A flavin reductase-like domain and a small strand-rich binder: a case study in interface edits

The target is a flavin reductase-like domain-containing protein from Mycobacteriaceae, and the binder is a minibinder of 63 residues.

Target sequence: MTAASSEAEVLDMIPIAAAVITSGTAAEPAGFTGSVWGEPRNPGWLAVPVSAESSTLPIAEATGRVGVNVLGAHGRPLVAAFTKRVERSAQRFCGVEWTFRDGVPVLNDGIAWFACALDAVVPFGTYRMMMCRIEHSEIRSRHSPLVWVNGRGVPAGEPTTEALR

Starting binder sequence: MVEAYKEGDFTVAKLKNKSGKILYFVFRKMKDADGNPLENPSHILMFAVKTEEEVKEVVEKYQ

Every judgment of binding below, like every structure, comes from computation and not from laboratory measurement.

Step 1 makes four edits to the starting design, which serves as the parent sequence: L15F, N17Q, L23I and R28M. In the binder's second strand, L15 packs against W45 and M131 of the target, and N17 also rests on W45. In the third strand, L23 covers target N42 and W45, while R28 only grazes F124. The combined variant is predicted to bind far more weakly, so the parent sequence stands. The model finds no trustworthy placement for it, which leaves no new contacts to read. With four edits made at once, none can be singled out, though a changed side-chain shape at position 15, against W45 and M131, may contribute.

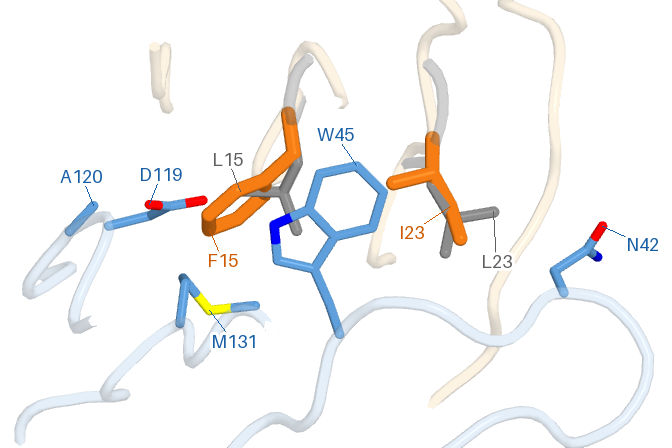
L15F and L23I laid onto the earlier pose, with the old side chains gray, the new ones orange and target residues N42, W45, D119, A120 and M131 blue. These views use one predicted model apiece and draw its polar contacts as dashes; the discussion ignores those that don't recur across predictions.

Step 2 makes one edit, A48I. Binder A48 sits in the fourth strand and packs against target E39. The edit ranks far worse than the parent sequence, which is kept. The modelled complex is not reliable enough to show what I48 would touch, and the old contact alone does not explain so large a drop.

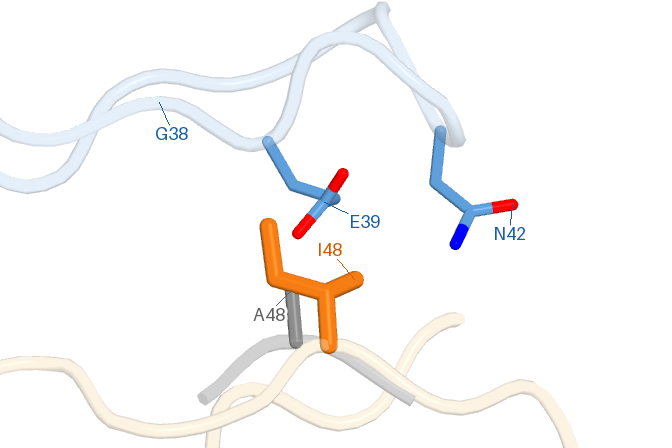
A48I laid onto the earlier pose, with target residues G38, E39 and N42.

Step 3 combines L15F, K31D, S42R and K50M. L15 again covers target W45 and M131. The other three residues lie in loops: K31 has no steady partner, S42 packs against target I16, and K50 against target N42. This variant is a far poorer predicted binder, and the parent sequence is unchanged. No dependable pose emerges. One possible factor is charge, since K31D places an acid on a surface where the target already presents acidic residues such as E7, but the four edits cannot be separated.

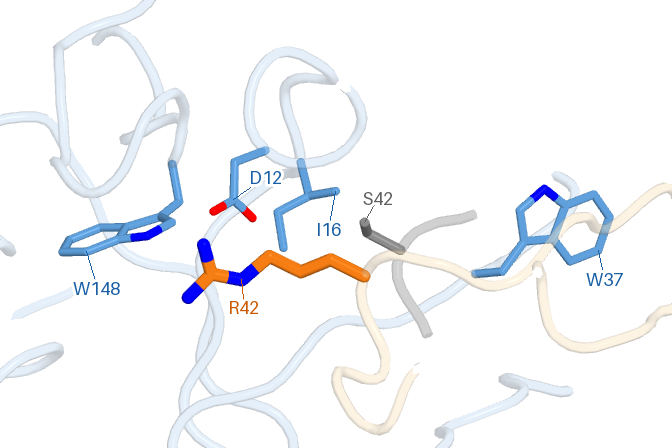
S42R, with target residues D12, I16, W37 and W148.

Step 4 brings in I22V, S42N, M46P and Y62F. I22 in the third strand and Y62 in the helix make no steady contact with the target. S42 packs against target I16, and M46, in the fourth strand, spans target W37, A47 and M129. Against the parent sequence the variant ranks worse, though not drastically, and it is set aside. Its new contacts cannot be read with confidence. M46P may matter, because proline removes a flexible nonpolar side chain and fits poorly within a strand, but this step does not isolate it.

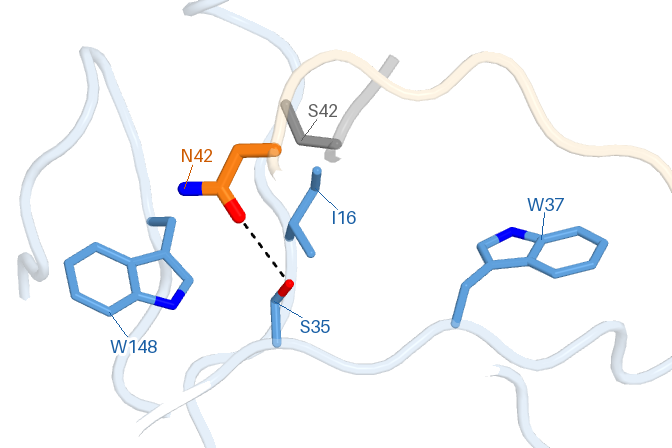
S42N, with target residues I16, S35, W37 and W148.

Step 5 applies F25P, F27G, E39I and A48V. Two aromatic residues of the third strand change: F25, which packs on target W45, A47 and M131, and F27, which packs on target F124 and M129. In a loop, the backbone of binder E39 hydrogen-bonds target Y127, and A48 lies against target E39. The result is predicted to bind far more weakly, so the parent sequence remains. The model cannot settle the complex. Losing two large aromatic side chains from a nonpolar part of the interface is a likely contributor, though the step does not divide the blame.

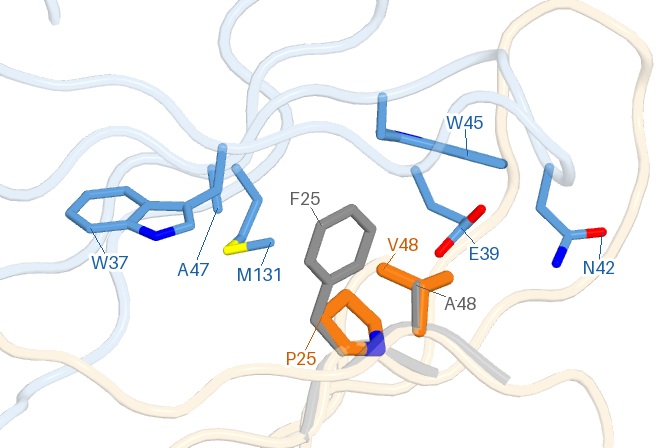
F25P and A48V laid onto the earlier pose, with target residues W37, E39, N42, W45, A47 and M131.

Step 6 tests K21W alone. In the third strand, the side chain of K21 hydrogen-bonds the backbone of target P43 and also packs along target W45. Tryptophan here makes a poorer predicted binder, and lysine is retained. No well-defined pose is available for W21. A probable reason is that tryptophan offers aromatic surface but not the charged, flexible amine that lysine uses at this spot.

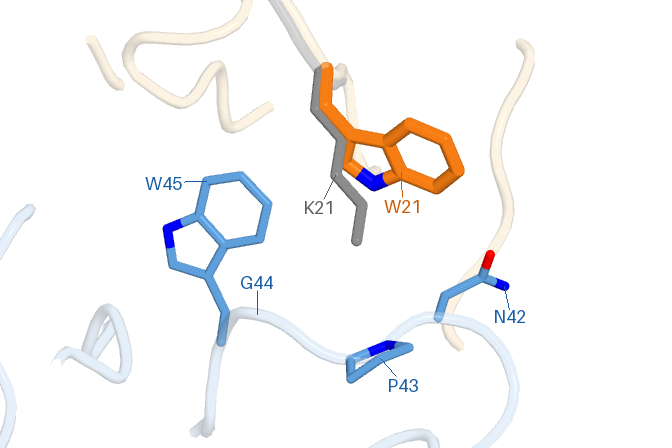
K21W laid onto the earlier pose, with target residues N42, P43, G44 and W45.

Step 7 is the single edit K29N. K29, toward the end of the third strand, packs against target F124. The variant ranks about level with the parent sequence, which is kept. N29 still packs against F124, and that preserved contact may be why the exchange makes so little difference.

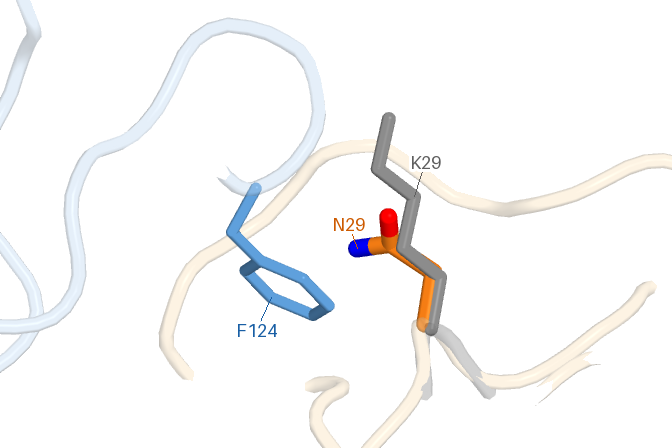
K29N, with the old binder laid onto the new pose and target residue F124.

Step 8 joins K16G, L23Y, R28D and K50R. K16, in the second strand, only brushes target W45. L23 packs on target N42 and W45, R28 lightly meets F124, and K50 packs on N42. Together these edits rank far worse, and none is carried forward. The predicted complex is too uncertain to yield contacts. R28D reverses a positive charge facing a target surface that includes acidic E7, which may hurt, but the other three edits could be responsible as well.

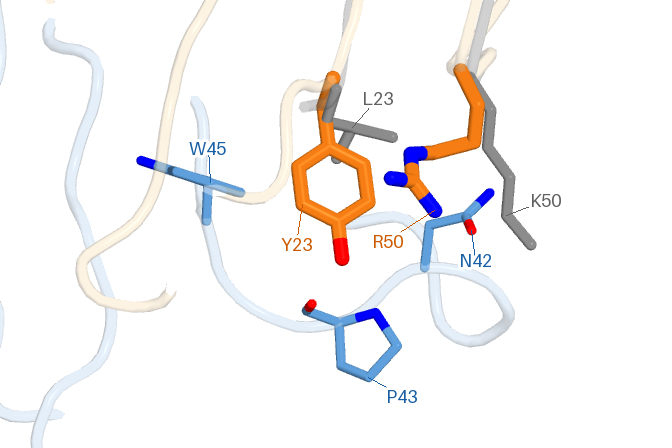
L23Y and K50R laid onto the earlier pose, with target residues N42, P43 and W45.

Step 9 consists of K16E, F27Y, K29R and E39L. K16 has its slight contact with target W45, F27 packs on target F124 and M129, K29 packs on F124, and the backbone of binder E39 hydrogen-bonds target Y127. This combination is a far poorer predicted binder than the parent sequence, which stays in place. Once more the pose is not dependable. F27Y sets a polar hydroxyl on a ring that faces nonpolar neighbors, a plausible cost, though not one this step can isolate.

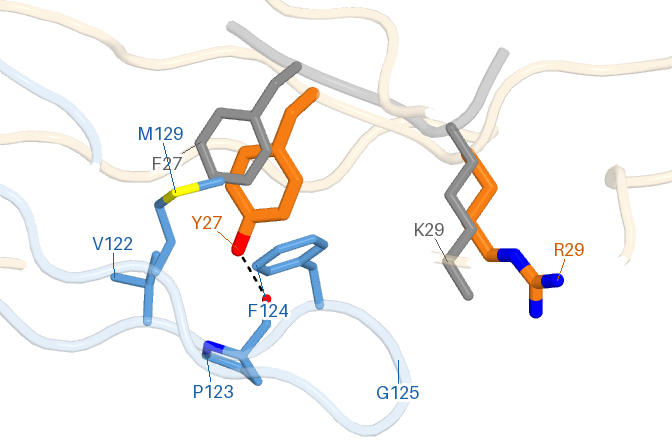
F27Y and K29R, with target residues V122, P123, F124, G125 and M129.

Step 10 makes the edits K16R, N17D, L23Q and A48I. K16 and N17 both meet target W45, K16 only lightly. L23 packs on target N42 and W45, and A48 on target E39. The variant is predicted to bind more tightly, and all four edits are carried into a new parent sequence. R16 and D17 keep their predecessors' contacts with W45. The side chain of Q23 now hydrogen-bonds the backbone of N42 while still packing on W45, I48 reaches target G38 as well as E39, and K21 gains hydrogen bonds to N42. In exchange, H43 loses target L11, M46 loses M129 and K50 loses N42. The added polar contacts around N42 are a reasonable explanation. A48I scored far worse by itself in step 2, so its effect seems to depend on its companions, and credit belongs to the set.

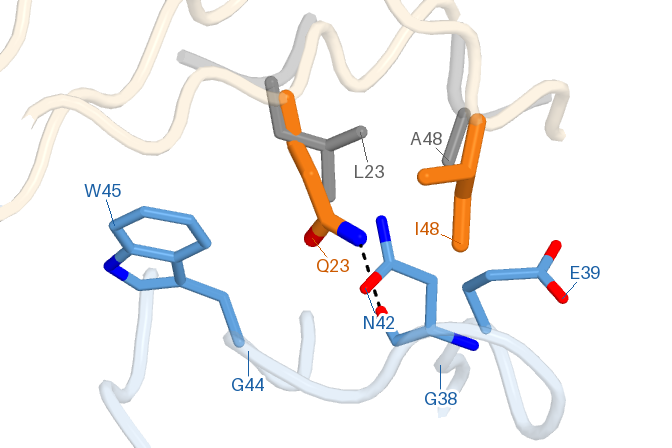
L23Q and A48I, with target residues G38, E39, N42, G44 and W45.

Step 11 makes the edit L15I in the new parent sequence, where L15 still packs on target W45 and M131. The variant ranks far worse and is dropped. I15 touches the same two residues, but elsewhere V2 loses target D119 and K21 loses its hydrogen bonds to the backbones of N42 and P43. Leucine and isoleucine are equally nonpolar, so the difference probably lies in their shape.

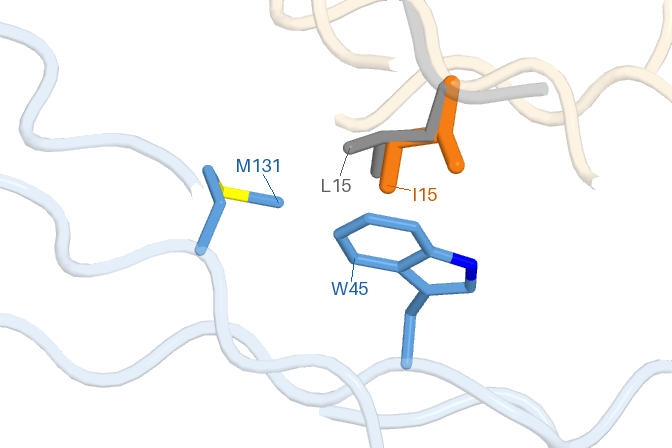
L15I, with the old binder laid onto the new pose and target residues W45 and M131.

Step 12 is F27T. F27 packs on target F124 and M129. With threonine the design is predicted to bind far more weakly, and F27 stays in the parent sequence. No credible pose shows what T27 would contact. Threonine is smaller, more polar and not aromatic, so it likely covers this nonpolar patch poorly.

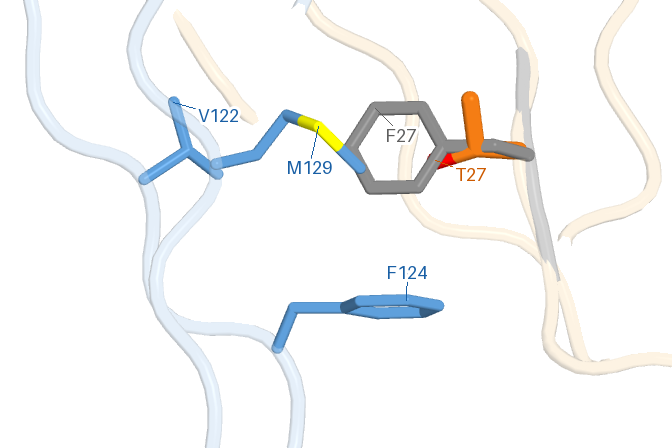
F27T laid onto the earlier pose, with target residues V122, F124 and M129.

Step 13 is L38I, in a loop. In the current parent sequence, L38 has no steady contact with the target. The edit gives a far better predicted binder, and L38I joins the four edits already carried. I38 now packs against target A8, while K21 gives up its hydrogen bond to the backbone of N42. A new nonpolar contact is a sensible part of the reason, although one small contact hardly accounts for a gain this large.

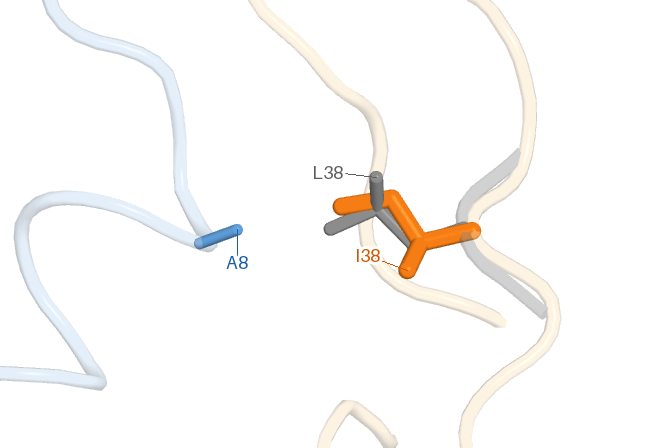
L38I, with the old binder laid onto the new pose and target residue A8.

Step 14 combines D32Y, P41Q, H43F and I48Y. In the loops, D32 barely meets target S6, P41 packs on target P49 and Y127, and H43 packs on A8. I48, in the fourth strand, packs on target G38 and E39. The variant ranks far worse, leaving the parent sequence as it was. Its placement is too unsure to interpret. P41Q swaps a compact nonpolar side chain for a polar one beside P49 and Y127, which may weaken that contact, but the edits were not tested apart.

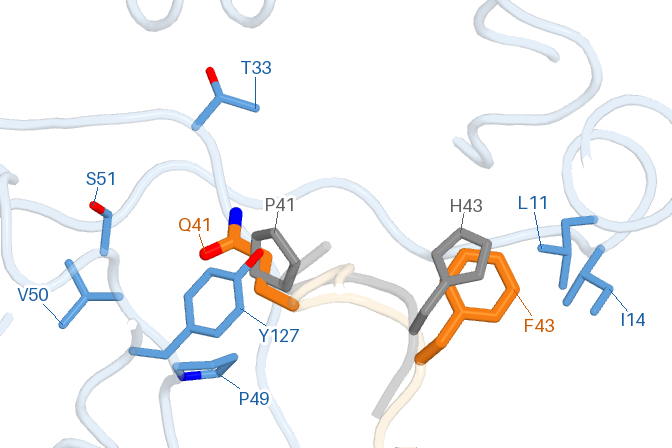
P41Q and H43F, with target residues L11, I14, T33, P49, V50, S51 and Y127.

Step 15 makes E39L by itself. Binder E39 hydrogen-bonds target T126 and, through its own backbone, target Y127. Leucine produces a far poorer predicted binder, so glutamate is kept. L39 has only a slight contact with Y127, and both hydrogen bonds are gone. K29 gains Y127 and M46 gains M129, while K21 loses W45 and P41 loses P49. The likely cause is that leucine's nonpolar side chain cannot replace glutamate's polar contact with T126.

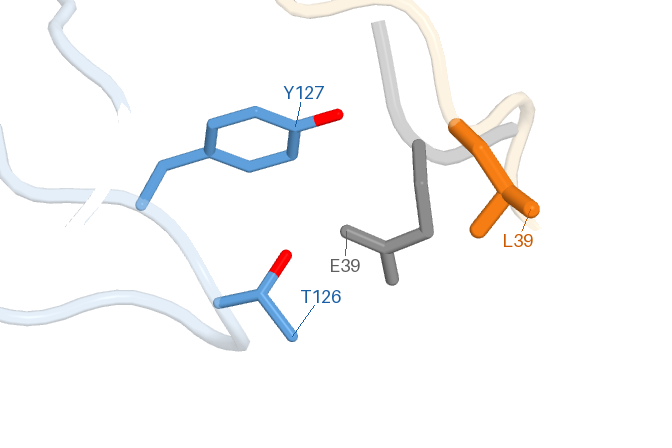
E39L, with target residues T126 and Y127.

Step 16 is N40F, next door in the same loop. N40 makes only a light contact with target Y127. Phenylalanine is predicted to bind far more weakly, and the parent sequence holds. The new pose is not reliable. The edit removes asparagine's polar amide, which may matter more than its faint contact suggests.

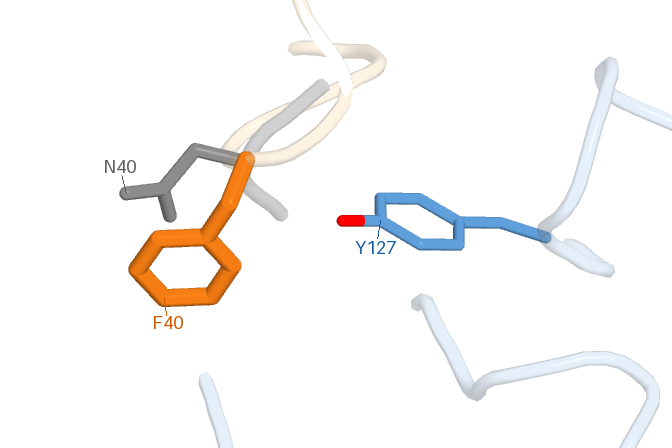
N40F laid onto the earlier pose, with target residue Y127.

Step 17 is K31G. The backbone of K31, in the loop after the third strand, hydrogen-bonds target E7, including E7's own backbone. Glycine here ranks far worse, and K31 remains. No firm pose shows whether those hydrogen bonds survive. Glycine still has a backbone to offer, but it lacks lysine's positive charge, which probably suits a place beside acidic E7.

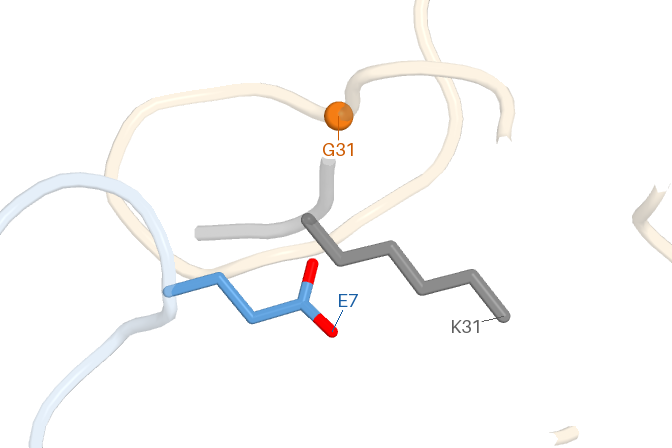
K31G laid onto the earlier pose, with target residue E7.

Step 18 is N40A, at the residue that lightly touches target Y127. Alanine makes a far poorer predicted binder, so N40 is retained. The modelled complex is again too uncertain for contacts to be read. Like phenylalanine, alanine lacks the polar amide, so that group may be what the position needs, though the slight contact with Y127 does not prove it.

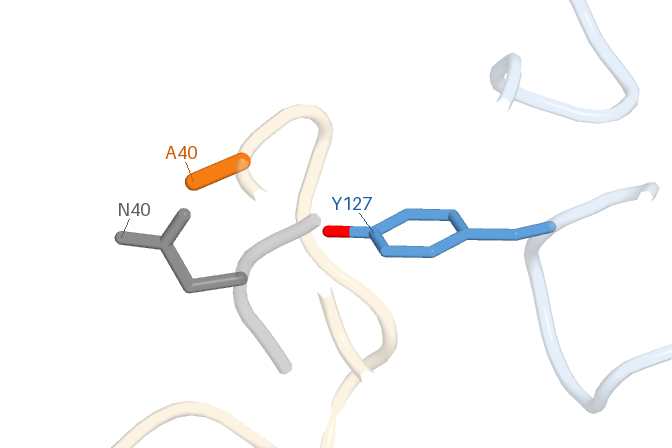
N40A laid onto the earlier pose, with target residue Y127.

The best design overall is the one from step 13, carrying K16R, N17D, L23Q, L38I and A48I. It is predicted to bind far more tightly than the starting design.

Best binder sequence: MVEAYKEGDFTVAKLRDKSGKIQYFVFRKMKDADGNPIENPSHILMFIVKTEEEVKEVVEKYQ

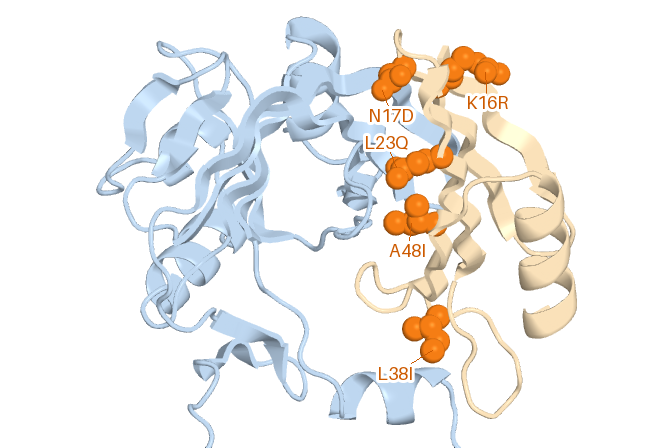
The whole final complex, with the target pale blue, the binder pale orange and the side chains that differ from the start shown as orange spheres.

The predictions favor a binder that meets this target with a nonpolar core and a polar rim. The core is built on the binder's second and third strands. L15 and F25 cover target W45 and M131, with F25 also reaching A47, and F27 covers F124 and M129. At position 15, leucine looks best: isoleucine fails alone, and phenylalanine appears only in failing groups. Position 27 seems to want phenylalanine, since threonine fails alone and glycine and tyrosine fail in company.

Around that core, polar side chains matter. K21 should stay a lysine to serve the N42 and P43 edge, where Q23 also hydrogen-bonds in the best design. E39 should stay a glutamate beside T126 and Y127. N40 tolerates neither phenylalanine nor alanine. Near target E7, positive charge appears to suit the site: K31 is best kept, and R28 forms a salt bridge with E7 in the best design. Position 29 is more forgiving, as asparagine does about as well as lysine.

Isoleucine at position 38 is the clearest single improvement. Isoleucine at position 48 is favored only alongside K16R, N17D and L23Q, whose separate contributions remain unknown. What to avoid, then, is trimming the aromatic core, placing nonpolar side chains where K21's amine or E39's carboxylate works, and judging a position by its visible contacts alone: N40 barely meets the target, yet both replacements are predicted to cost a great deal.